The target is a DUF4288 domain-containing protein from unclassified Methylococcaceae.

Target sequence: MVKHSEMLKIDGTYQIISAEAPVQLDNPVCDIDRETARQNALADAREDWGSDYSMVQYVLNKDMDAYDDICAMEKSAVYLEVLNEASSAWYPDFSMVKYSLEKDLEAYKDVQ

Starting nanobody, numbered sequentially along the chain rather than by an antibody scheme: QVQLVESGGGLVQAGGSLRLSCAASRSSRGFFRMGWYRQAPGKQRELVADISVDGSTNYADSVKGRFTIARDNAKNTAYLQMNSLKPEDTAVYYCNAVKGIIPDAALWGQGTQVTVSS

In silico complex, binder last:
Amino acid sequence: MVKHSEMLKIDGTYQIISAEAPVQLDNPVCDIDRETARQNALADAREDWGSDYSMVQYVLNKDMDAYDDICAMEKSAVYLEVLNEASSAWYPDFSMVKYSLEKDLEAYKDVQ
Amino acid sequence: QVQLVESGGGLVQAGGSLRLSCAASRSSRGFFRMGWYRQAPGKQRELVADISVDGSTNYADSVKGRFTIARDNAKNTAYLQMNSLKPEDTAVYYCNAVKGIIPDAALWGQGTQVTVSS
Repeated sequence: MVKHSEMLKIDGTYQIISAEAPVQLDNPVCDIDRETARQNALADAREDWGSDYSMVQYVLNKDMDAYDDICAMEKSAVYLEVLNEASSAWYPDFSMVKYSLEKDLEAYKDVQ
Repeated sequence: QVQLVESGGGLVQAGGSLRLSCAASRSSRGFFRMGWYRQAPGKQRELVADISVDGSTNYADSVKGRFTIARDNAKNTAYLQMNSLKPEDTAVYYCNAVKGIIPDAALWGQGTQVTVSS
């Protein structure tokens, strides 16, 4: 369990330790159901904006658009590797997760 | 609500140095860009320096070579080292931070006065 509320943070690792585990278990964004992800993003936006409800809603909407974009991408091995690193840095700021993911995927393509 | 807390302003003689700090009131992630603007009486607020999460910086021409911006991403803190200060640097300095990659989601500090006497 990743405890988001205090200092009880696991380093964002969602890995299954078994070498024989199915690979699909490694998506730290899309393996979390959308409503749970939305609640995490909402809590994050509320920490930043408090009772500025218009700004909370605006930021949340941008983050959930980003969540949807992330989860519509092709889930290759390199996508999952990069996404795990981006999510570790930025979750649940999905706008930043998406930005970091796309930047690193573009760099990967450029060196093939 | 996250607040930006500025410190390090004050009165200094020309040629002196000051270091401004701007810290977020909590350790939340997500400031894509942090920076400093300044406003002298009767003038428009102007960019002094900013720094993005990847370390990229921009400086106003009037401060290049004298001011250095840095950030500590773990602490959500930006620092502005101001060397070789001139009387024309006298202004209120405002910290600004853009939350995430969302340009309209910006926070401002309350401002800290920097006064450079000749």

All structures and binding changes here are computed predictions, and none has been confirmed by measurement.

Does the G100N variant improve predicted binding to the target? No, it is neither better nor worse. The CDR3 glycine only grazes target D93 and M96, and asparagine extends that light contact to V59 and S95. Elsewhere, binder R29 gains contact with target W90, while binder I102 loses target V59. The side chain seems tolerated without adding a firm interaction, and the starting nanobody remains the working design.

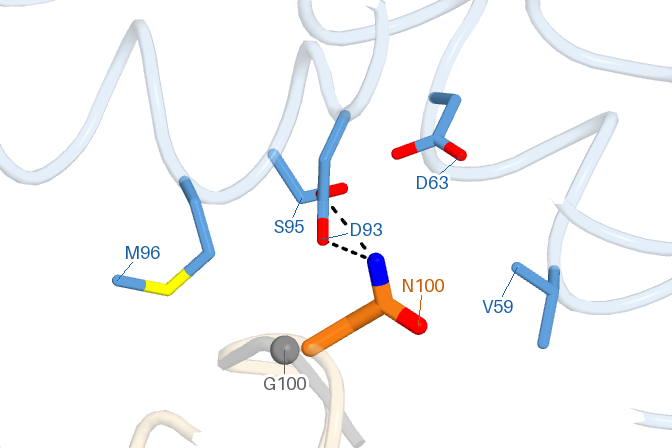
G100N near target V59, D63, D93, S95 and M96, with the old side chain in gray, the new one in orange and target residues in blue. Each close-up shows one of several predicted models, with close polar atoms joined by dashes; the description keeps to bonds found in a majority of the models.

Is the D54T variant expected to bind less or more avidly than the working design? Less avidly. The CDR2 aspartate forms a salt bridge with target K103, which neutral threonine cannot replace. Losing that charge pair is a plausible cause, although the variant has no reliable modelled pose to inspect. D54 stays.

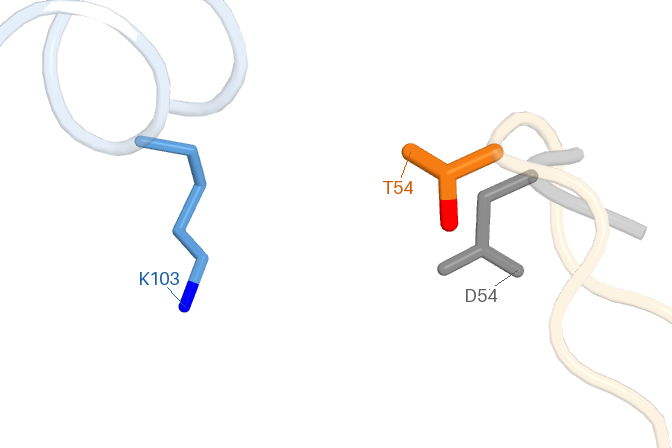
D54T, shown with target K103.

If R26K is introduced, does predicted binding go down? No, it holds steady. Arginine and lysine at this CDR1 position both just brush target E47. The substitution preserves the positive charge and disturbs little, so the working design keeps R26.

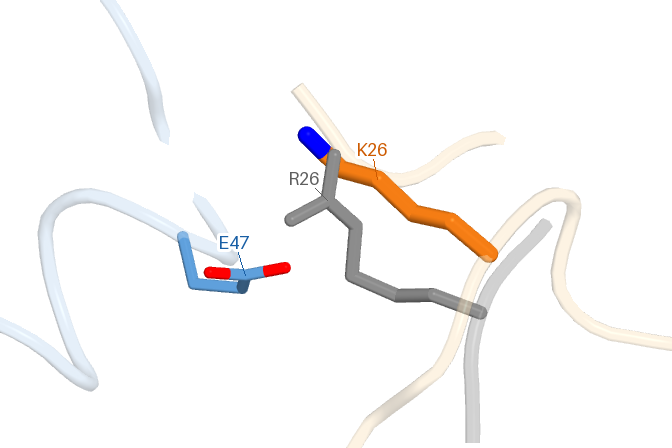
R26K, shown with target E47.

Judge the S28G variant: does computed binding drop? No, it stays about the same. This CDR1 serine makes only faint contact with target E47, and glycine makes no lasting contact. Binder R26 gains salt bridges to target D44 and D48, and binder R29 settles against target W90, but these bring no net advantage. The substitution is set aside.

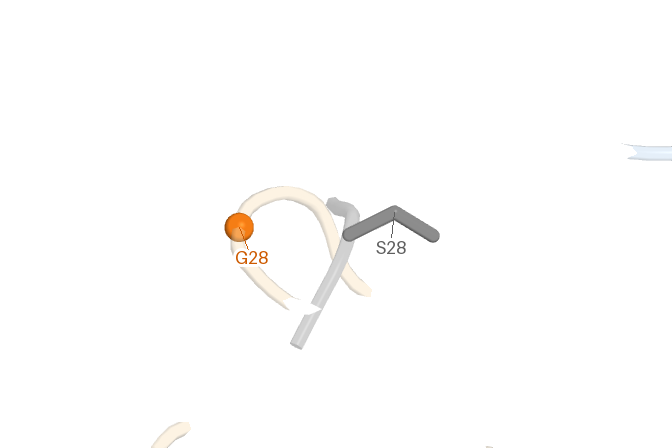
S28G, with the old binder laid onto the new pose and no target residue close enough to draw.

Is the I101P variant predicted to hold onto the target as well as before? Yes, and even better. The CDR3 isoleucine rests against target S95 and Y99, whereas proline rests against S95 and M96. Binder R29 also picks up target W90, and binder I102 leaves target V59. Proline keeps a nonpolar surface here while restricting the backbone, which may hold the loop in a suitable shape. I101P enters the working design.

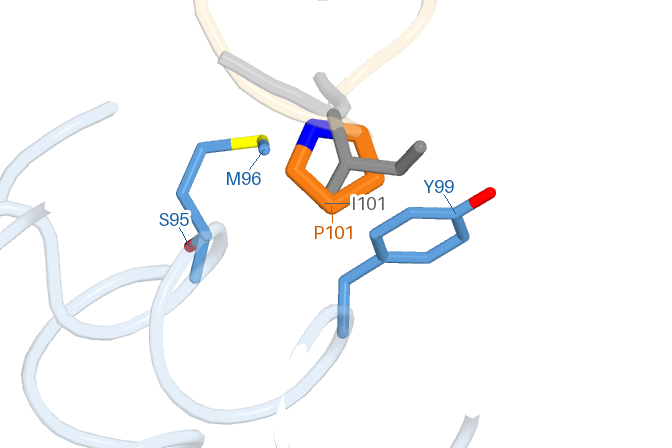
I101P among target S95, M96 and Y99.

Does the F31Y variant represent an improvement in modelled binding? Yes, an improvement. Phenylalanine at this CDR1 position has no persistent contact, but tyrosine hydrogen-bonds to target D48. Binder K99 shifts away from D48 to pair with target D63 and lie against V59, and binder V2 gains a backbone hydrogen bond with target E47. The added hydroxyl probably helps by giving the acidic D48 a donor. F31Y is carried forward.

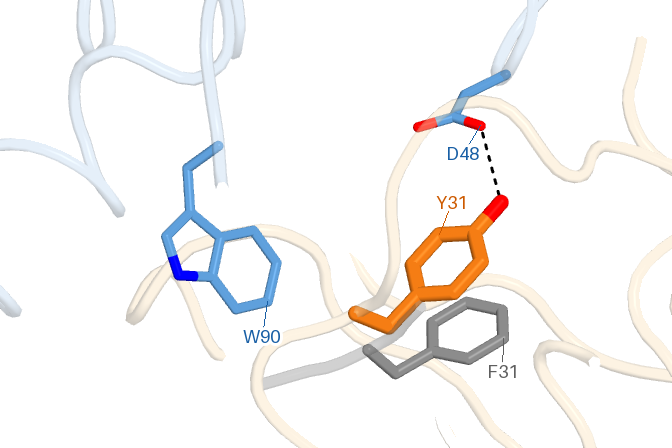
F31Y, shown with target D48 and W90.

Is the G30R+F32Y variant predicted to bind less or more avidly than the working design? Less avidly. In CDR1, G30 skims target W90, and arginine only adds a light touch on A89. Y32 keeps the phenylalanine's packing against target M96 and Y99 and adds a hydrogen bond to Y99. However, binder D54 loses its salt bridge to target K103, and binder Q1 leaves target D48. Those losses may outweigh the new bond, though neither substitution can be blamed individually. The pair is left out.

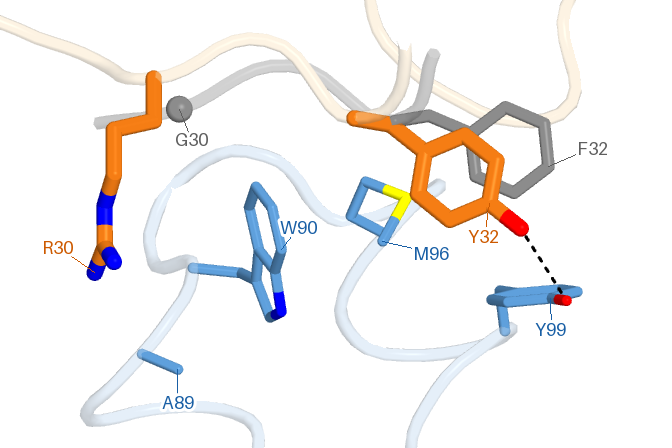
G30R+F32Y, shown with target A89, W90, M96 and Y99.

If G100T is introduced, does predicted binding go down? Yes, it drops. Threonine presses against target D93 and M96, which the CDR3 glycine only grazes. Binder R29 gains a hydrogen bond to the backbone of target W90, but binder K99 returns to target D48, and the bonds from binder Y31 to D48 and binder V2 to target E47 disappear. Since asparagine is tolerated in the starting design, the trouble may be threonine's branching close to the backbone. G100 stays.

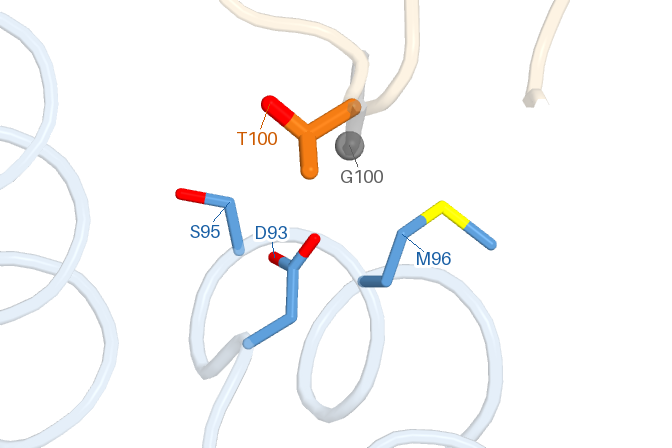
G100T beside target D93, S95 and M96.

Judge the D54G variant: does its expected binding drop? Yes, it falls. Glycine gives up the CDR2 salt bridge to target K103 and offers no stable contact in return, while binder Q1 slips off target D48. Both threonine and glycine fare worse here, which suggests that the negative charge is useful. The working design retains D54.

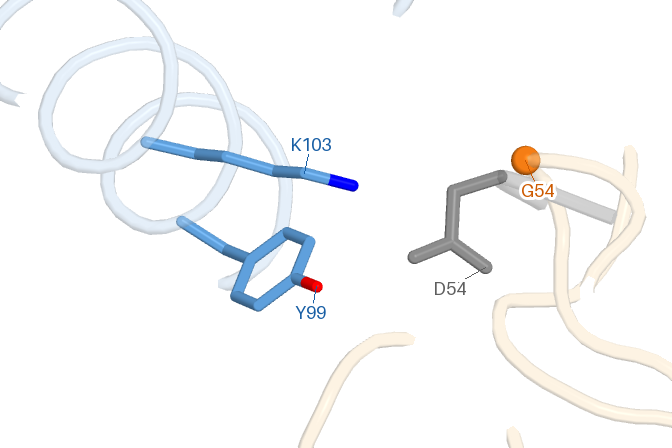
D54G, shown with target Y99 and K103.

Does the D104L variant hold onto the target as well as before in the prediction? No, it holds on less well. The CDR3 aspartate lies against target Y58 and hydrogen-bonds to it, whereas leucine merely brushes target M55. The backbone of binder P103 picks up a hydrogen bond to Y58, apparently too little to compensate. D104 stays.

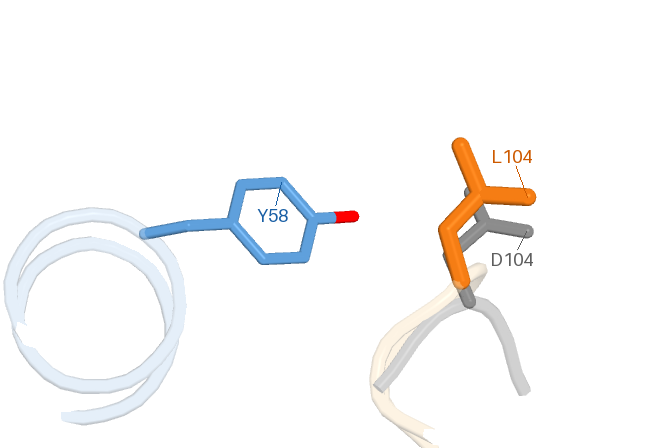
D104L, shown with target Y58.

Does the D104I variant improve computed binding? No, it is a large regression. Isoleucine preserves the packing against target Y58 but cannot make the aspartate's hydrogen bond. Both nonpolar replacements lose that side-chain bond and the negative charge, so packing alone seems insufficient. The contacts do not establish why isoleucine costs more than leucine. The working design is unchanged.

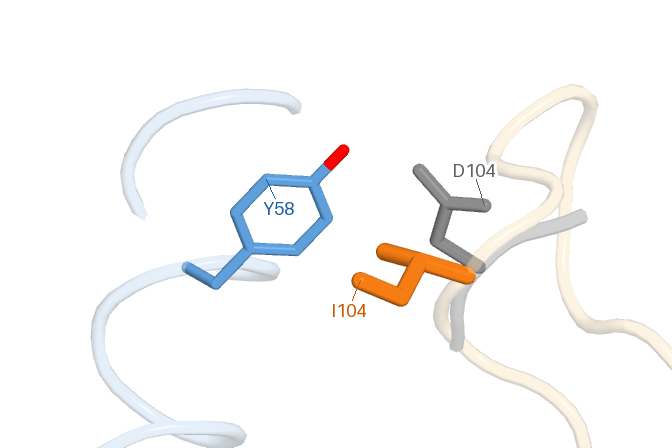
D104I, shown with target Y58.

Is the R29I variant expected to bind less or more avidly than the working design? Far less avidly. This CDR1 arginine forms salt bridges with target D44, D48 and D93 and lies against D44 and D93. The isoleucine variant yields no dependable pose, so its contacts are unknown. Removing a positive charge from among three carboxylates is the likely cause, and R29 is kept.

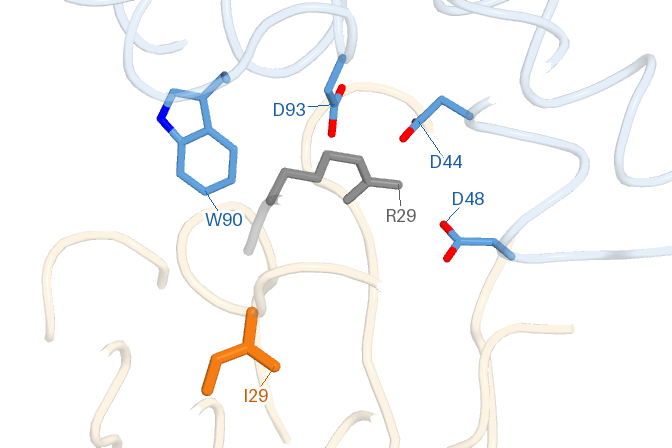
R29I laid onto the earlier design's pose, with target D44, D48, W90 and D93.

If K99R is introduced, does modelled binding go down? No, it goes up. The CDR3 lysine pairs with target D63 and D93 and lies against V59 and D93. Arginine keeps all of these, adds salt bridges to D44 and D48, and reaches W49, although binder Q1 loses contact with D48. Its broad guanidinium group offers hydrogen bonds in several directions, which probably suits this cluster of aspartates better than a single amino group. K99R joins the working design.

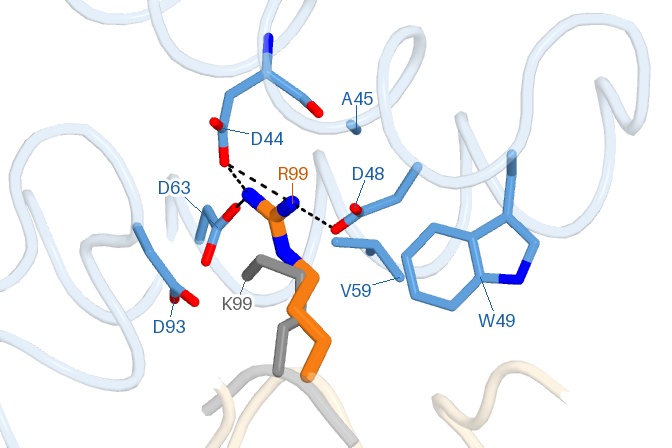
K99R among target D44, A45, D48, W49, V59, D63 and D93.

Judge the S28D variant: does predicted binding drop? No, it climbs. The CDR1 serine has no sustained contact at this stage, and aspartate places a negative charge near target D44, which would ordinarily be unfavorable. Binder R29 also loses its salt bridge to target D48 and its contact with W90, and binder R99 stops packing against target D93. The contacts do not explain the gain. S28D is carried forward.

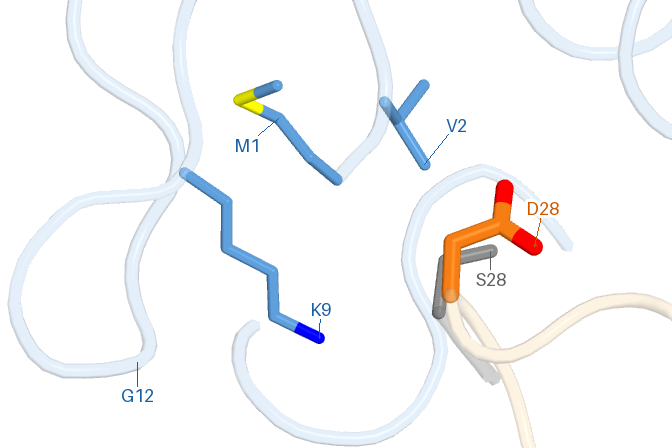
S28D, shown with target M1, V2, K9 and G12.

Is the G30R+F32Y variant, made on the current working design, predicted to hold onto the target as well as before? Yes, and even better. R30 again just touches target A89 and W90, and Y32 preserves the packing on target M96 and Y99, this time without the hydrogen bond. Binder D104 regains its packing and hydrogen bond with target Y58, and binder D28 no longer sits close to target D44. These changes may outweigh the contacts lost between binder R99 and target W49 and between binder P101 and target M96.

The same pair lowers predicted binding before K99R and S28D are present, so its effect appears to depend on the surrounding sequence. Neither member is tested alone, and both enter the working design.

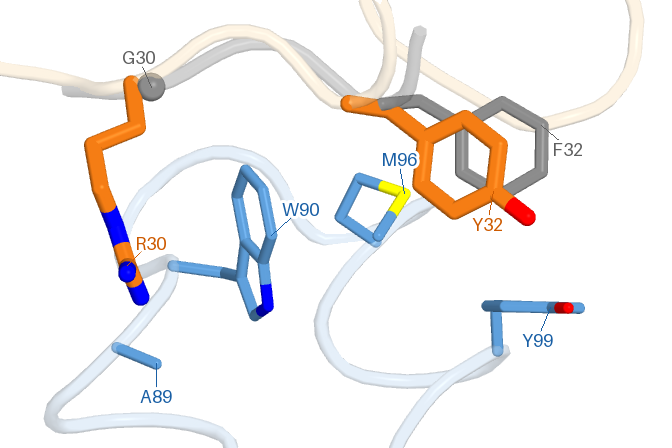
G30R+F32Y on the updated working design, with target A89, W90, M96 and Y99.

Does the Y31F variant represent an improvement in predicted binding? No, a large regression. The CDR1 tyrosine both lies against target D48 and hydrogen-bonds to it, while phenylalanine hardly reaches it. Binder D104 also loses its hydrogen bond to target Y58. The two rings differ only by a hydroxyl, so this reversal and the earlier F31Y result together point to that group as an anchor. Y31 stays.

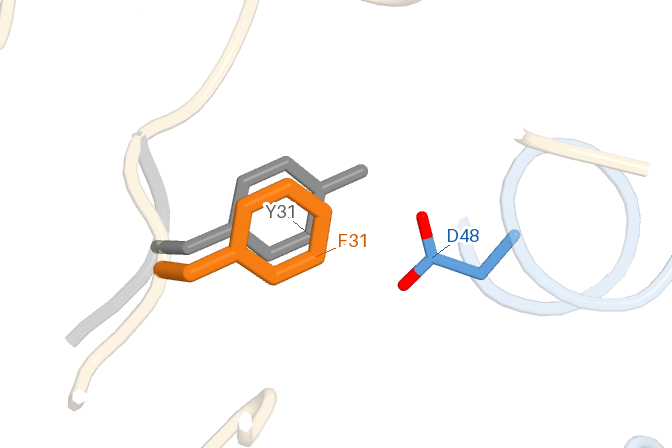
Y31F, shown with target D48.

Is the R99H variant expected to bind less or more avidly than the working design? Less avidly. Histidine hydrogen-bonds to target D44, D48 and D93 and lies against W49 and V59, but it forms none of the CDR3 arginine's salt bridges and loses D63. Binder D54 recovers its pairing with target K103 and binder P101 gains target S95 and M96, while binder D104 lets go of target Y58. Shorter and usually neutral, histidine probably offsets the clustered negative charge less well. R99 is retained.

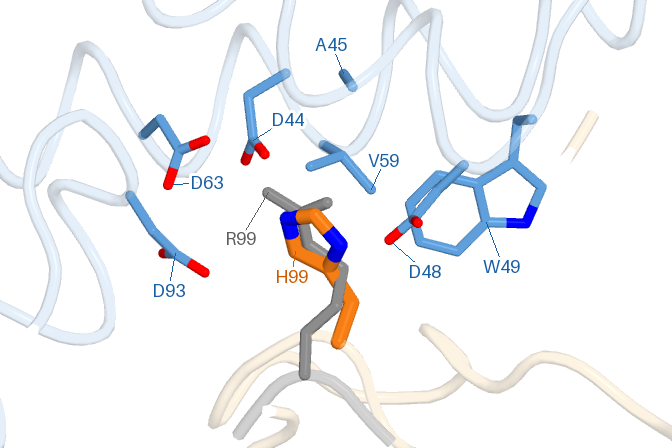
R99H among target D44, A45, D48, W49, V59, D63 and D93.

The best design overall carries S28D+G30R+F31Y+F32Y+K99R+I101P. It is predicted to bind far better than the starting nanobody, and its interface is modelled with confidence.

Final sequence: QVQLVESGGGLVQAGGSLRLSCAASRSDRRYYRMGWYRQAPGKQRELVADISVDGSTNYADSVKGRFTIARDNAKNTAYLQMNSLKPEDTAVYYCNAVRGPIPDAALWGQGTQVTVSS

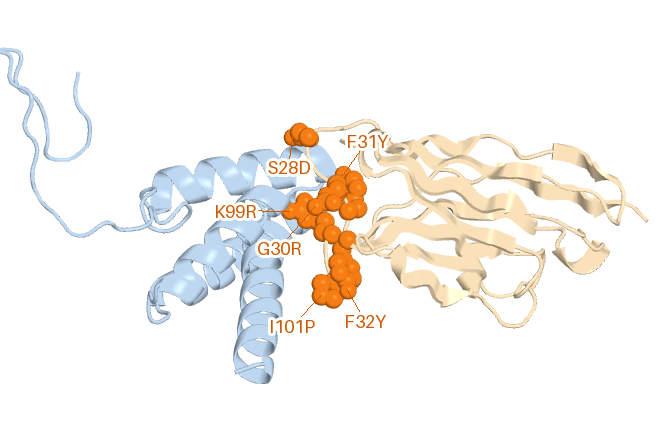
The final complex, with the target in pale blue, the binder in pale orange and the side chains that differ from the start as orange spheres.

The predictions favor a binder that meets the target's acidic cluster of D44, D48, D63 and D93 with positive charges and hydrogen-bond donors. Arginine at binder position 99 reaches all four and outperforms lysine and histidine. Binder R29 pairs with D44 and D93, and binder R26 with D44 and D48, although lysine is tolerated at 26 in the starting design. Binder position 31 favors tyrosine, whose hydroxyl bonds to D48, and position 104 favors aspartate, which bonds to target Y58 and in the final model also pairs with target K62.

Around this polar center, the models favor an aromatic ring at binder position 32 against target M96 and Y99, and proline at 101 beside target Y99. Binder V53 covers target W90, binder L107 lies against target D48 and W49, and the backbone of framework V2 bonds to target E47 and D48, though these positions are never varied.

The predictions disfavor isoleucine at binder position 29, leucine or isoleucine at 104, phenylalanine at 31 and threonine at 100. They also disfavor replacing D54 with threonine or glycine, even though its salt bridge is absent from the final model. D28 and the R30 and Y32 pair are favored in this particular sequence, but their own contacts give little reason to expect the same benefit in another.